# Shaping a Minibinder Against a tRNA Methyltransferase

An isoleucine in a target loop, flanked by an aspartate and a proline, offered a greasy foothold on an otherwise largely polar site. The target was a putative tRNA (cytidine(34)-2'-O)-methyltransferase from Bdellovibrionota, and its partner was a 66-residue minibinder. All structures and binding changes described here were computed predictions, not observations.

Target sequence: MSKDAIFNIVLYAPDIPGNTGSIGRTCIALGARLVLIKPYGFDLSEKAVRRAGLDYWKHVDVAEYENWDEFYQKESPKDEDLFFYTKTAKENHFYGRGYTKGCYLVFGSETKGLPKHIFETFPNRLFCLPMFSEHVRSLNLSNVATAVAYEALRNISY

Starting binder: NEYLYEISLDIQEERLENVALEEDGITEKDIEAVLEFIKKYPEKVKYTNYRQFKEFVRKFLKEKHQ

In silico complex, binder last:
Amino acid sequence: MSKDAIFNIVLYAPDIPGNTGSIGRTCIALGARLVLIKPYGFDLSEKAVRRAGLDYWKHVDVAEYENWDEFYQKESPKDEDLFFYTKTAKENHFYGRGYTKGCYLVFGSETKGLPKHIFETFPNRLFCLPMFSEHVRSLNLSNVATAVAYEALRNISY
Amino acid sequence: NEYLYEISLDIQEERLENVALEEDGITEKDIEAVLEFIKKYPEKVKYTNYRQFKEFVRKFLKEKHQ
């Protein structure tokens, strides 16, 4: 089941249920697996997660983990298959980074970002989406995840 | 620092938009009132998760409408 997914979109402690719901739709569209790492202040039955597509959410291939360590232990990803997205990665853009089938595209909380130990443990696996305007501080999480997912798809399949 | 991203007004606005989609009867004026309050007193929602933020919004609007 999860072995057939093109890749995994991993949300660390997602905060806003509408973003999680939108990313779930992207996962269905791409044949990707959604991985959610607690804690989050909503449950998957939240109306906003399921709002525009009650039926589509039931099709999401989703896994939940209590924390990063449980995810890391049970999934046992290779370091080269982990890609972390953060605006603090500065000039290390996300294009063409050797994405592979079954890799892990990891995004931080909308409010808290990625946990500190990720930066210490995986300093060479941090990537950013380039931003060129001072008028925008950040991009919506679902927009970021979709952009990265389609680049990973291009890199793997095209 | 433990956090690489501070909770910004932009994120609180996203949260509020989500709450307004979930809750019936939240008007544009209600949204403006909540945002105005949060701009003035950001510490009231600074350390909330989504569920706590939603409860804050519900309490604020209930008290304002009384």
């Amino acid at each position: 089941m999860s072995k057939d997914a093109i890749f995994n979109i991993v949300l660390y402690a997602p905060d806003i249920p509408g973003n999680t719901g939108s990313i779930g739709r992207t996962c269905i569209a791409l044949g990707a697996r959604l991985v959610l790492i607690k804690p989050y202040g909503f449950d998957l039955s939240e109306k906003a997660v399921r709002r525009a597509g009650l039926d589509y959410w039931k099709h999401v291939d989703v896994a939940e983990y209590e924390n990063w360590d449980e995810f890391y232990q049970k999934e046992s990803p290779k370091d080269e298959d982990l890609f972390f997205y953060t605006k603090t990665a500065k000039e290390n853009h996300f294009y063409g980074r050797g994405y592979t089938k079954g890799c892990y595209l990891v995004f931080g909380s909308e409010t808290k970002g990625l946990p500190k130990h990720i930066f210490e443990t995986f300093p060479n696996r941090l990537f950013c989406l380039p931003m060129f305007s001072e008028h925008v501080r950040s991009l919506n999480l679902s927009n970021v995840a979709t952009a990265v997912a389609y680049e990973a798809l291009r890199n793997i399949s095209y | 620092n433990e956090y690489l991203y501070e909770i910004s007004l932009d994120i609180q606005e996203e949260r509020l938009e989500n709450v307004a989609l979930e809750e019936d009867g939240i008007t544009e004026k209600d949204i403006e009132a909540v945002l105005e309050f949060i701009k003035k007193y950001p510490e009231k929602v600074k350390y909330t998760n989504y569920r706590q933020f939603k409860e804050f919004v519900r309490k604020f609007l209930k008290e304002k409408h009384q």

Each variant was built on the current lead, initially the starting binder, and compared with it. Swaps always refer to the binder, and target residues are identified as such.

## Glu22Asp/Arg51Gln

Glu22, in helix 1, lay against target Ala48, near the like-charged target Glu46. Binder Arg51, in helix 3, shared a backbone hydrogen bond with target Gly41. Swapping both was predicted to destabilize the complex greatly. No reliable binding pose emerged, so contacts could not explain the loss.

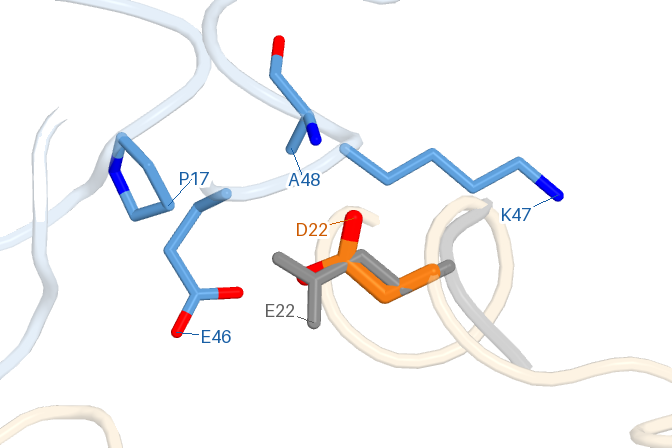
Glu22Asp overlaid on the earlier pose near target Glu46, Lys47 and Ala48, with the old side chain gray, the new one orange and target residues blue. The close-ups each come from a single predicted structure, whose polar contacts are dashed; the text counts only contacts that most of the models share.

## Asn18Ser/Glu22Asp/Ile31Lys

Asn18, in helix 1, touched target Ile16 and hydrogen-bonded to the target Gly18 backbone. Glu22 met target Ala48, while Ile31, in helix 2, had no steady partner. The combination was predicted to be beneficial and became the current lead.

Ser18 kept the hydrogen bond and rested on target Pro17. Asp22 bonded to the backbone of target Lys47 and Ala48, and binder Asp24 gained a salt bridge to target Arg51. Shorter side chains may have let the helix settle closer.

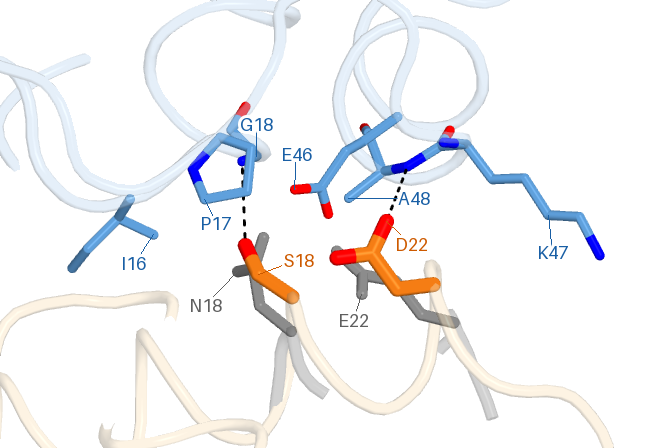
Glu22Asp and Asn18Ser beside target Pro17, Gly18, Lys47 and Ala48.

## Arg15Tyr/Ser18Asp/Leu21Lys

Along helix 1, Arg15 formed a salt bridge with target Asp15, Ser18 touched target Pro17, and Leu21 covered target Ala48. This variant was predicted to be deleterious. Tyr15 lay against target Asp15 and Ile16, but the salt bridge vanished, as did Asp24's to target Arg51. Asp18 and Lys21 left their predecessors' nonpolar partners, perhaps because charge suited those surfaces poorly.

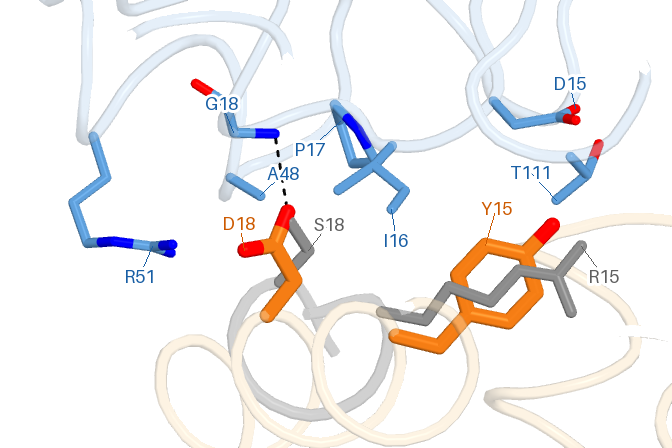
Ser18Asp and Arg15Tyr with target Asp15, Ile16, Pro17 and Gly18.

## Ile11Val/Asp22Asn/Tyr50Asn

Ile11, in helix 1, touched target Glu110, and Asp22 bonded to the target backbone. Tyr50, in helix 3, contacted target Asp15, Pro17 and Phe42. A large destabilization was predicted, with no dependable placement of the binder. Losing the aromatic ring was one plausible cause.

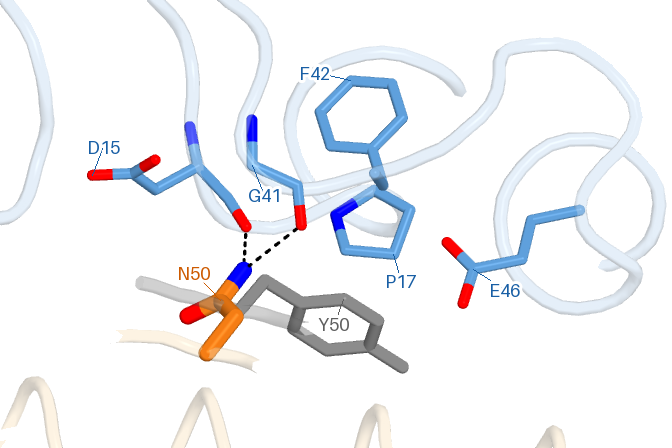
Tyr50Asn near target Asp15, Pro17 and Phe42.

## Tyr3Phe/Glu14Asn/Lys54Arg

The loop residue Tyr3 grazed the target around Lys112. Glu14, in helix 1, hydrogen-bonded to target Asn140, and Lys54, in helix 3, paired with target Glu46. Together the swaps were predicted to be strongly deleterious. The pose was uncertain, though Asn14 may have been too short to reach its partner.

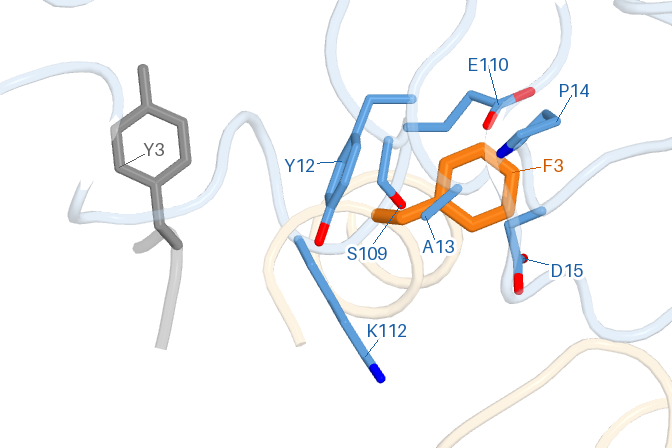
Tyr3Phe overlaid on the earlier pose, with target Asp15, Glu110 and Lys112.

## Asp24Tyr/Tyr50His

From a loop, Asp24 formed salt bridges with target Lys47 and Arg51, while Tyr50 leaned on target Pro17 and Phe42. The pair was predicted to destabilize the complex severely, and no convincing pose remained. Lost charge pairing or the smaller, more polar ring could have been responsible.

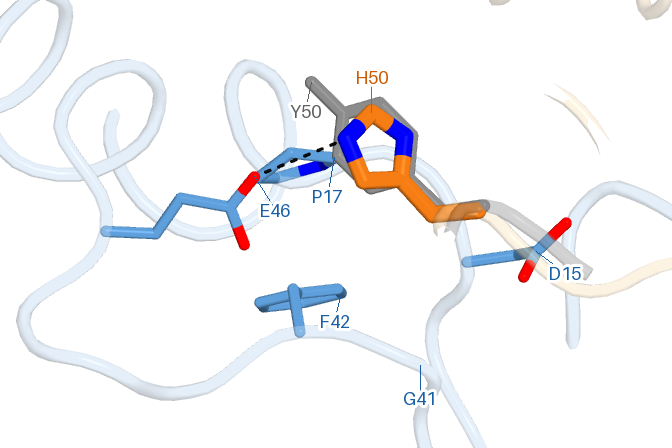
Tyr50His beside target Asp15, Pro17 and Phe42.

## Ser18Met/Asp22Gly/Arg51Lys

All three old residues hydrogen-bonded to the target's backbone: Ser18 at Gly18, Asp22 at Lys47 and Ala48, and binder Arg51 at Gly41. The predicted effect was strongly deleterious. The binder could not be placed with confidence. Methionine and glycine lack hydrogen-bonding groups comparable to those removed, and glycine may also have loosened the helix.

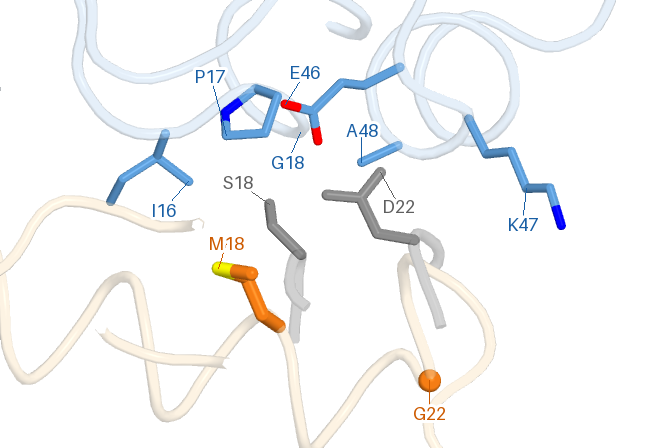
Asp22Gly and Ser18Met overlaid on the earlier pose near target Gly18, Lys47 and Ala48.

## Tyr3Glu/Glu14Gln/Lys54Leu

Tyr3 only brushed the target, Glu14 bonded to target Asn140, and Lys54 paired with target Glu46. These swaps were predicted to be neutral and were not kept. Gln14 preserved the hydrogen bond and added contact with target Ile16, while Glu3 and Leu54 had no lasting partners. Either the salt bridge mattered little or a gain offset its loss.

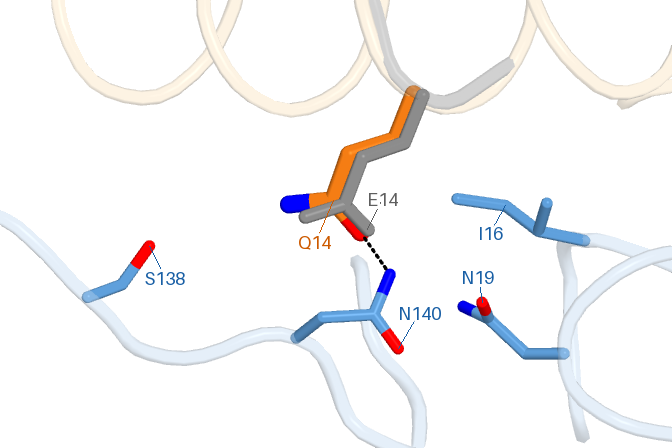
Glu14Gln among target Ile16, Asn19 and Asn140.

## Tyr3Ser/Arg15Tyr/Tyr50Arg

Tyr3 sat at the interface's fringe, whereas Arg15 and Tyr50 both engaged target Asp15. Replacing them was predicted to be highly destabilizing. No trustworthy pose resulted, possibly because flexible, charged Arg50 could not replace a ring against target Pro17 and Phe42.

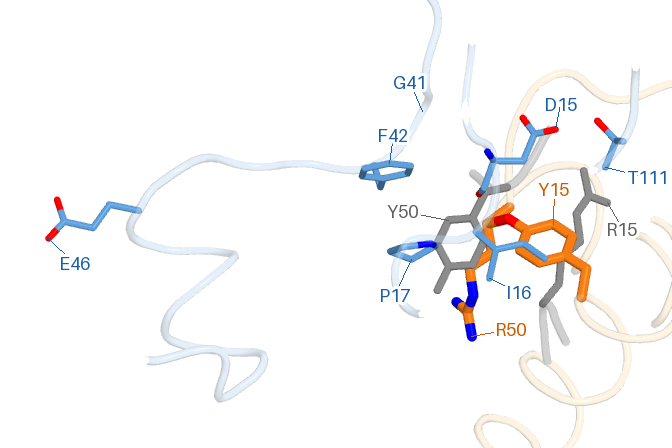
Tyr50Arg and Arg15Tyr with target Asp15, Ile16, Pro17 and Phe42.

## Glu14Gln/Arg15Tyr

Glu14 bonded to target Asn140, and Arg15 contacted target Asp15 and Ile16. This pair was predicted to stabilize the complex and was carried forward.

Gln14 hydrogen-bonded to target Asn19 and Asn140, and Ile11, Gln14 and Tyr15 gathered around target Ile16. Better burial of that isoleucine may have outweighed the lost salt bridge and the lost backbone bonds to target Asp15 and Gly41.

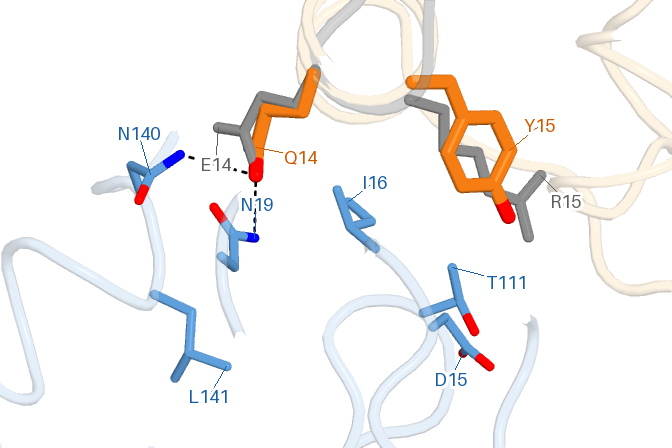
Glu14Gln and Arg15Tyr around target Ile16, Asn19 and Asn140.

## Leu9Phe/Thr48Phe/Arg51Gln

Leu9, in helix 1, skimmed target Arg137, the loop residue Thr48 had no steady contact, and binder Arg51 rested on target Phe42. The variant was predicted to be beneficial and became the current lead.

Gln51 hydrogen-bonded to target Glu46, while neither phenylalanine engaged the target consistently. The new bond or an effect on the binder's fold might have helped, although Arg51Gln had fared badly in other company.

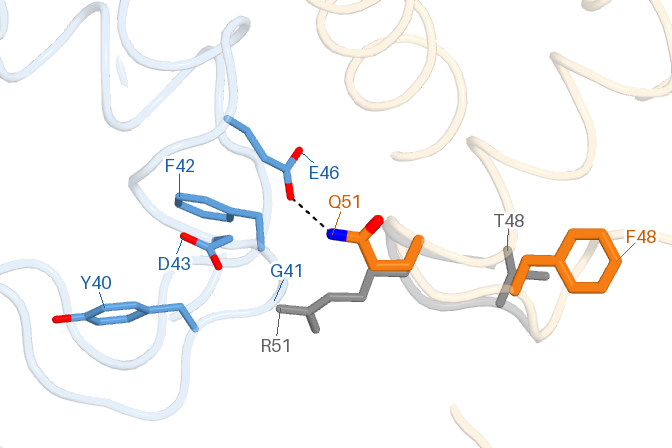
Arg51Gln and Thr48Phe near target Gly41, Phe42 and Glu46.

## Gln12Met/Gln14Glu/Gln51Arg

Gln12, in helix 1, lacked a steady partner, Gln14 bonded to target Asn19 and Asn140, and Gln51 to target Glu46. The swaps were predicted to be highly deleterious. Met12 stayed free, Glu14 kept glutamine's bonds, and binder Arg51 merely grazed target Gly41. Charge beside target Ile16 may have been costly, but the contacts did not fully explain so large a drop.

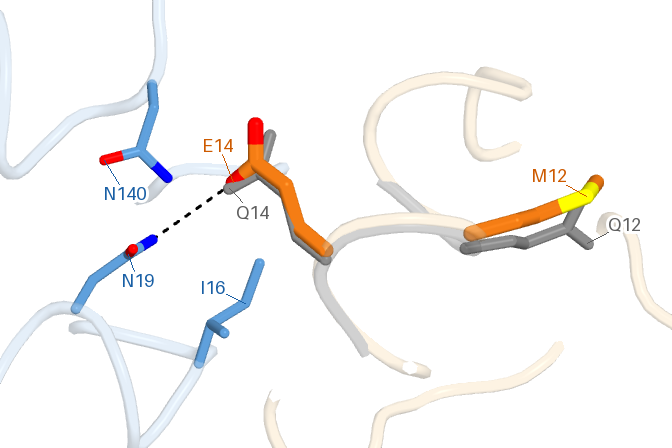
Gln14Glu and Gln12Met with target Ile16, Asn19 and Asn140.

## Asp10Pro/Tyr15Leu/Tyr50Arg

Asp10, in helix 1, paired with target Arg137, Tyr15 covered target Ile16, and Tyr50 met target Pro17 and Phe42. Severe destabilization was predicted, without a credible pose. Proline probably disturbed the helix, on top of the loss of an acid and both rings.

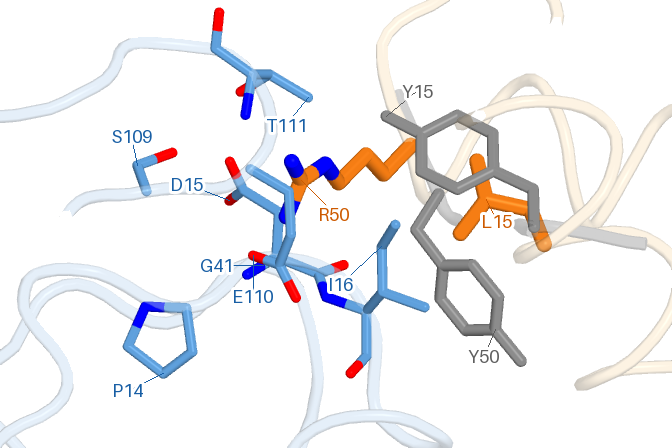
Tyr50Arg and Tyr15Leu overlaid on the earlier pose near target Asp15, Ile16 and Gly41.

## Lys31Leu/Tyr50Phe

Lys31 had no stable target contact, and Tyr50 lay against target Pro17 and Phe42. The result was predicted to be strongly deleterious. Phe50 retained only the proline contact, and Leu31 remained unengaged. This suggested a role for tyrosine's hydroxyl, though an effect of Leu31 on the fold could not be excluded.

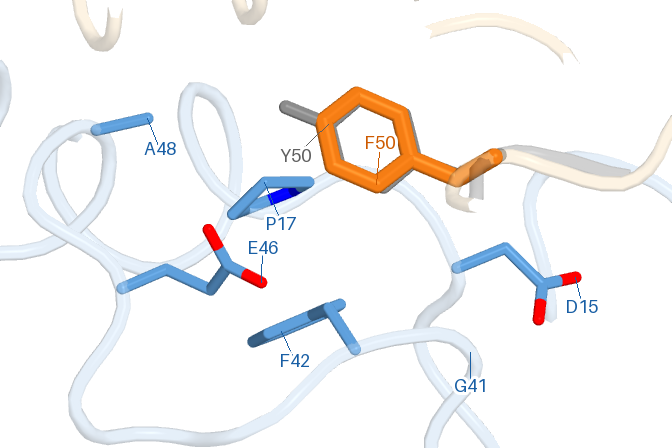
Tyr50Phe beside target Pro17 and Phe42.

## Tyr15Ile/Gln51Met

Tyr15 touched target Ile16, and Gln51 bonded to target Glu46. These swaps were predicted to destabilize the complex greatly. Met51 traded the hydrogen bond for contact with target Phe42. Ile15 still reached target Ile16, but Ile11 and Gln14 no longer did, so the branched side chain may have shifted helix 1.

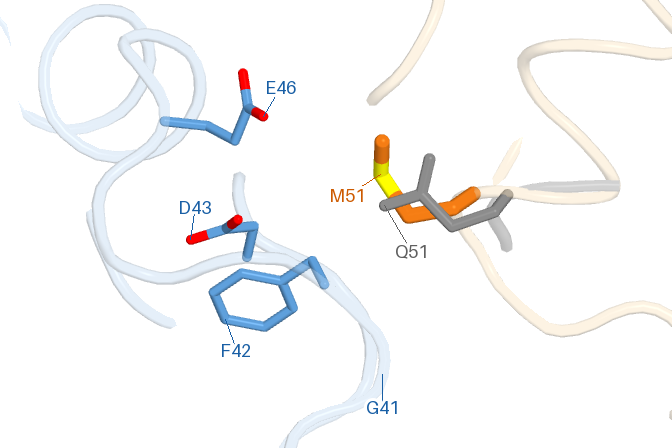
Gln51Met near target Phe42, Asp43 and Glu46.

## Asp22Glu/Gln51Arg

Asp22 bonded to the backbone of target Lys47 and Ala48, and Gln51 to target Glu46. Restoring both starting residues was predicted to stabilize the complex, giving a new lead.

Glu22 kept those backbone bonds, lay against target Glu46 and Lys47, and bonded through its own backbone to target Lys47 and Arg51. Binder Arg51 covered target Gly41 and Phe42 and formed a salt bridge with target Asp43. Longer reach probably helped, despite the like charge near Glu22.

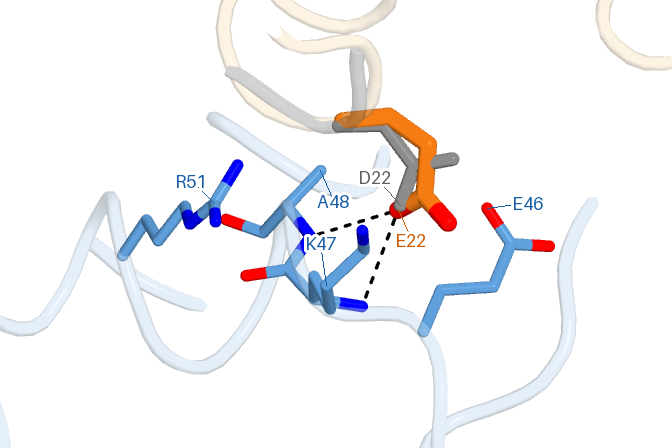
Asp22Glu with target Glu46, Lys47, Ala48 and Arg51.

## What the target wanted

That last variant was the best overall, predicted to form a far more stable complex than the start. It carried Leu9Phe/Glu14Gln/Arg15Tyr/Asn18Ser/Ile31Lys/Thr48Phe.

Final binder: NEYLYEISFDIQEQYLESVALEEDGITEKDKEAVLEFIKKYPEKVKYFNYRQFKEFVRKFLKEKHQ

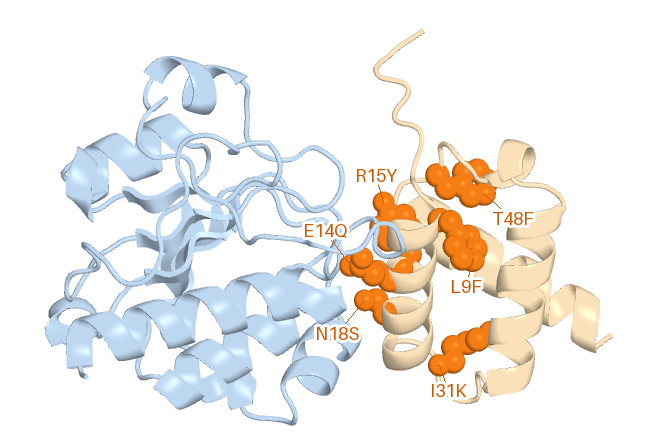
The final complex, with the target pale blue, the binder pale orange and side chains that differ from the start as orange spheres.

The predictions favored surrounding target Ile16 with an aliphatic Ile11, an aromatic Tyr15 and a neutral Gln14 long enough to reach target Asn19 and Asn140. Farther along helix 1, they favored a small polar Ser18, a nonpolar Leu21 and an acid at position 22 bonding to the target backbone. Binder Asp10 and Asp24 paired with target Arg137 and Arg51, respectively.

On helix 3, the predictions favored Tyr50 against target Pro17 and Phe42, and every variant replacing it fared far worse. Binder position 51 suited arginine or glutamine, depending on the accompanying swaps.

Because no swap was tested alone, the warnings remained inferences. The predictions argued against replacing Tyr50, removing the acids at binder positions 22 and 24, charging positions 18 and 21, making position 15 aliphatic, or putting proline or glycine into helix 1.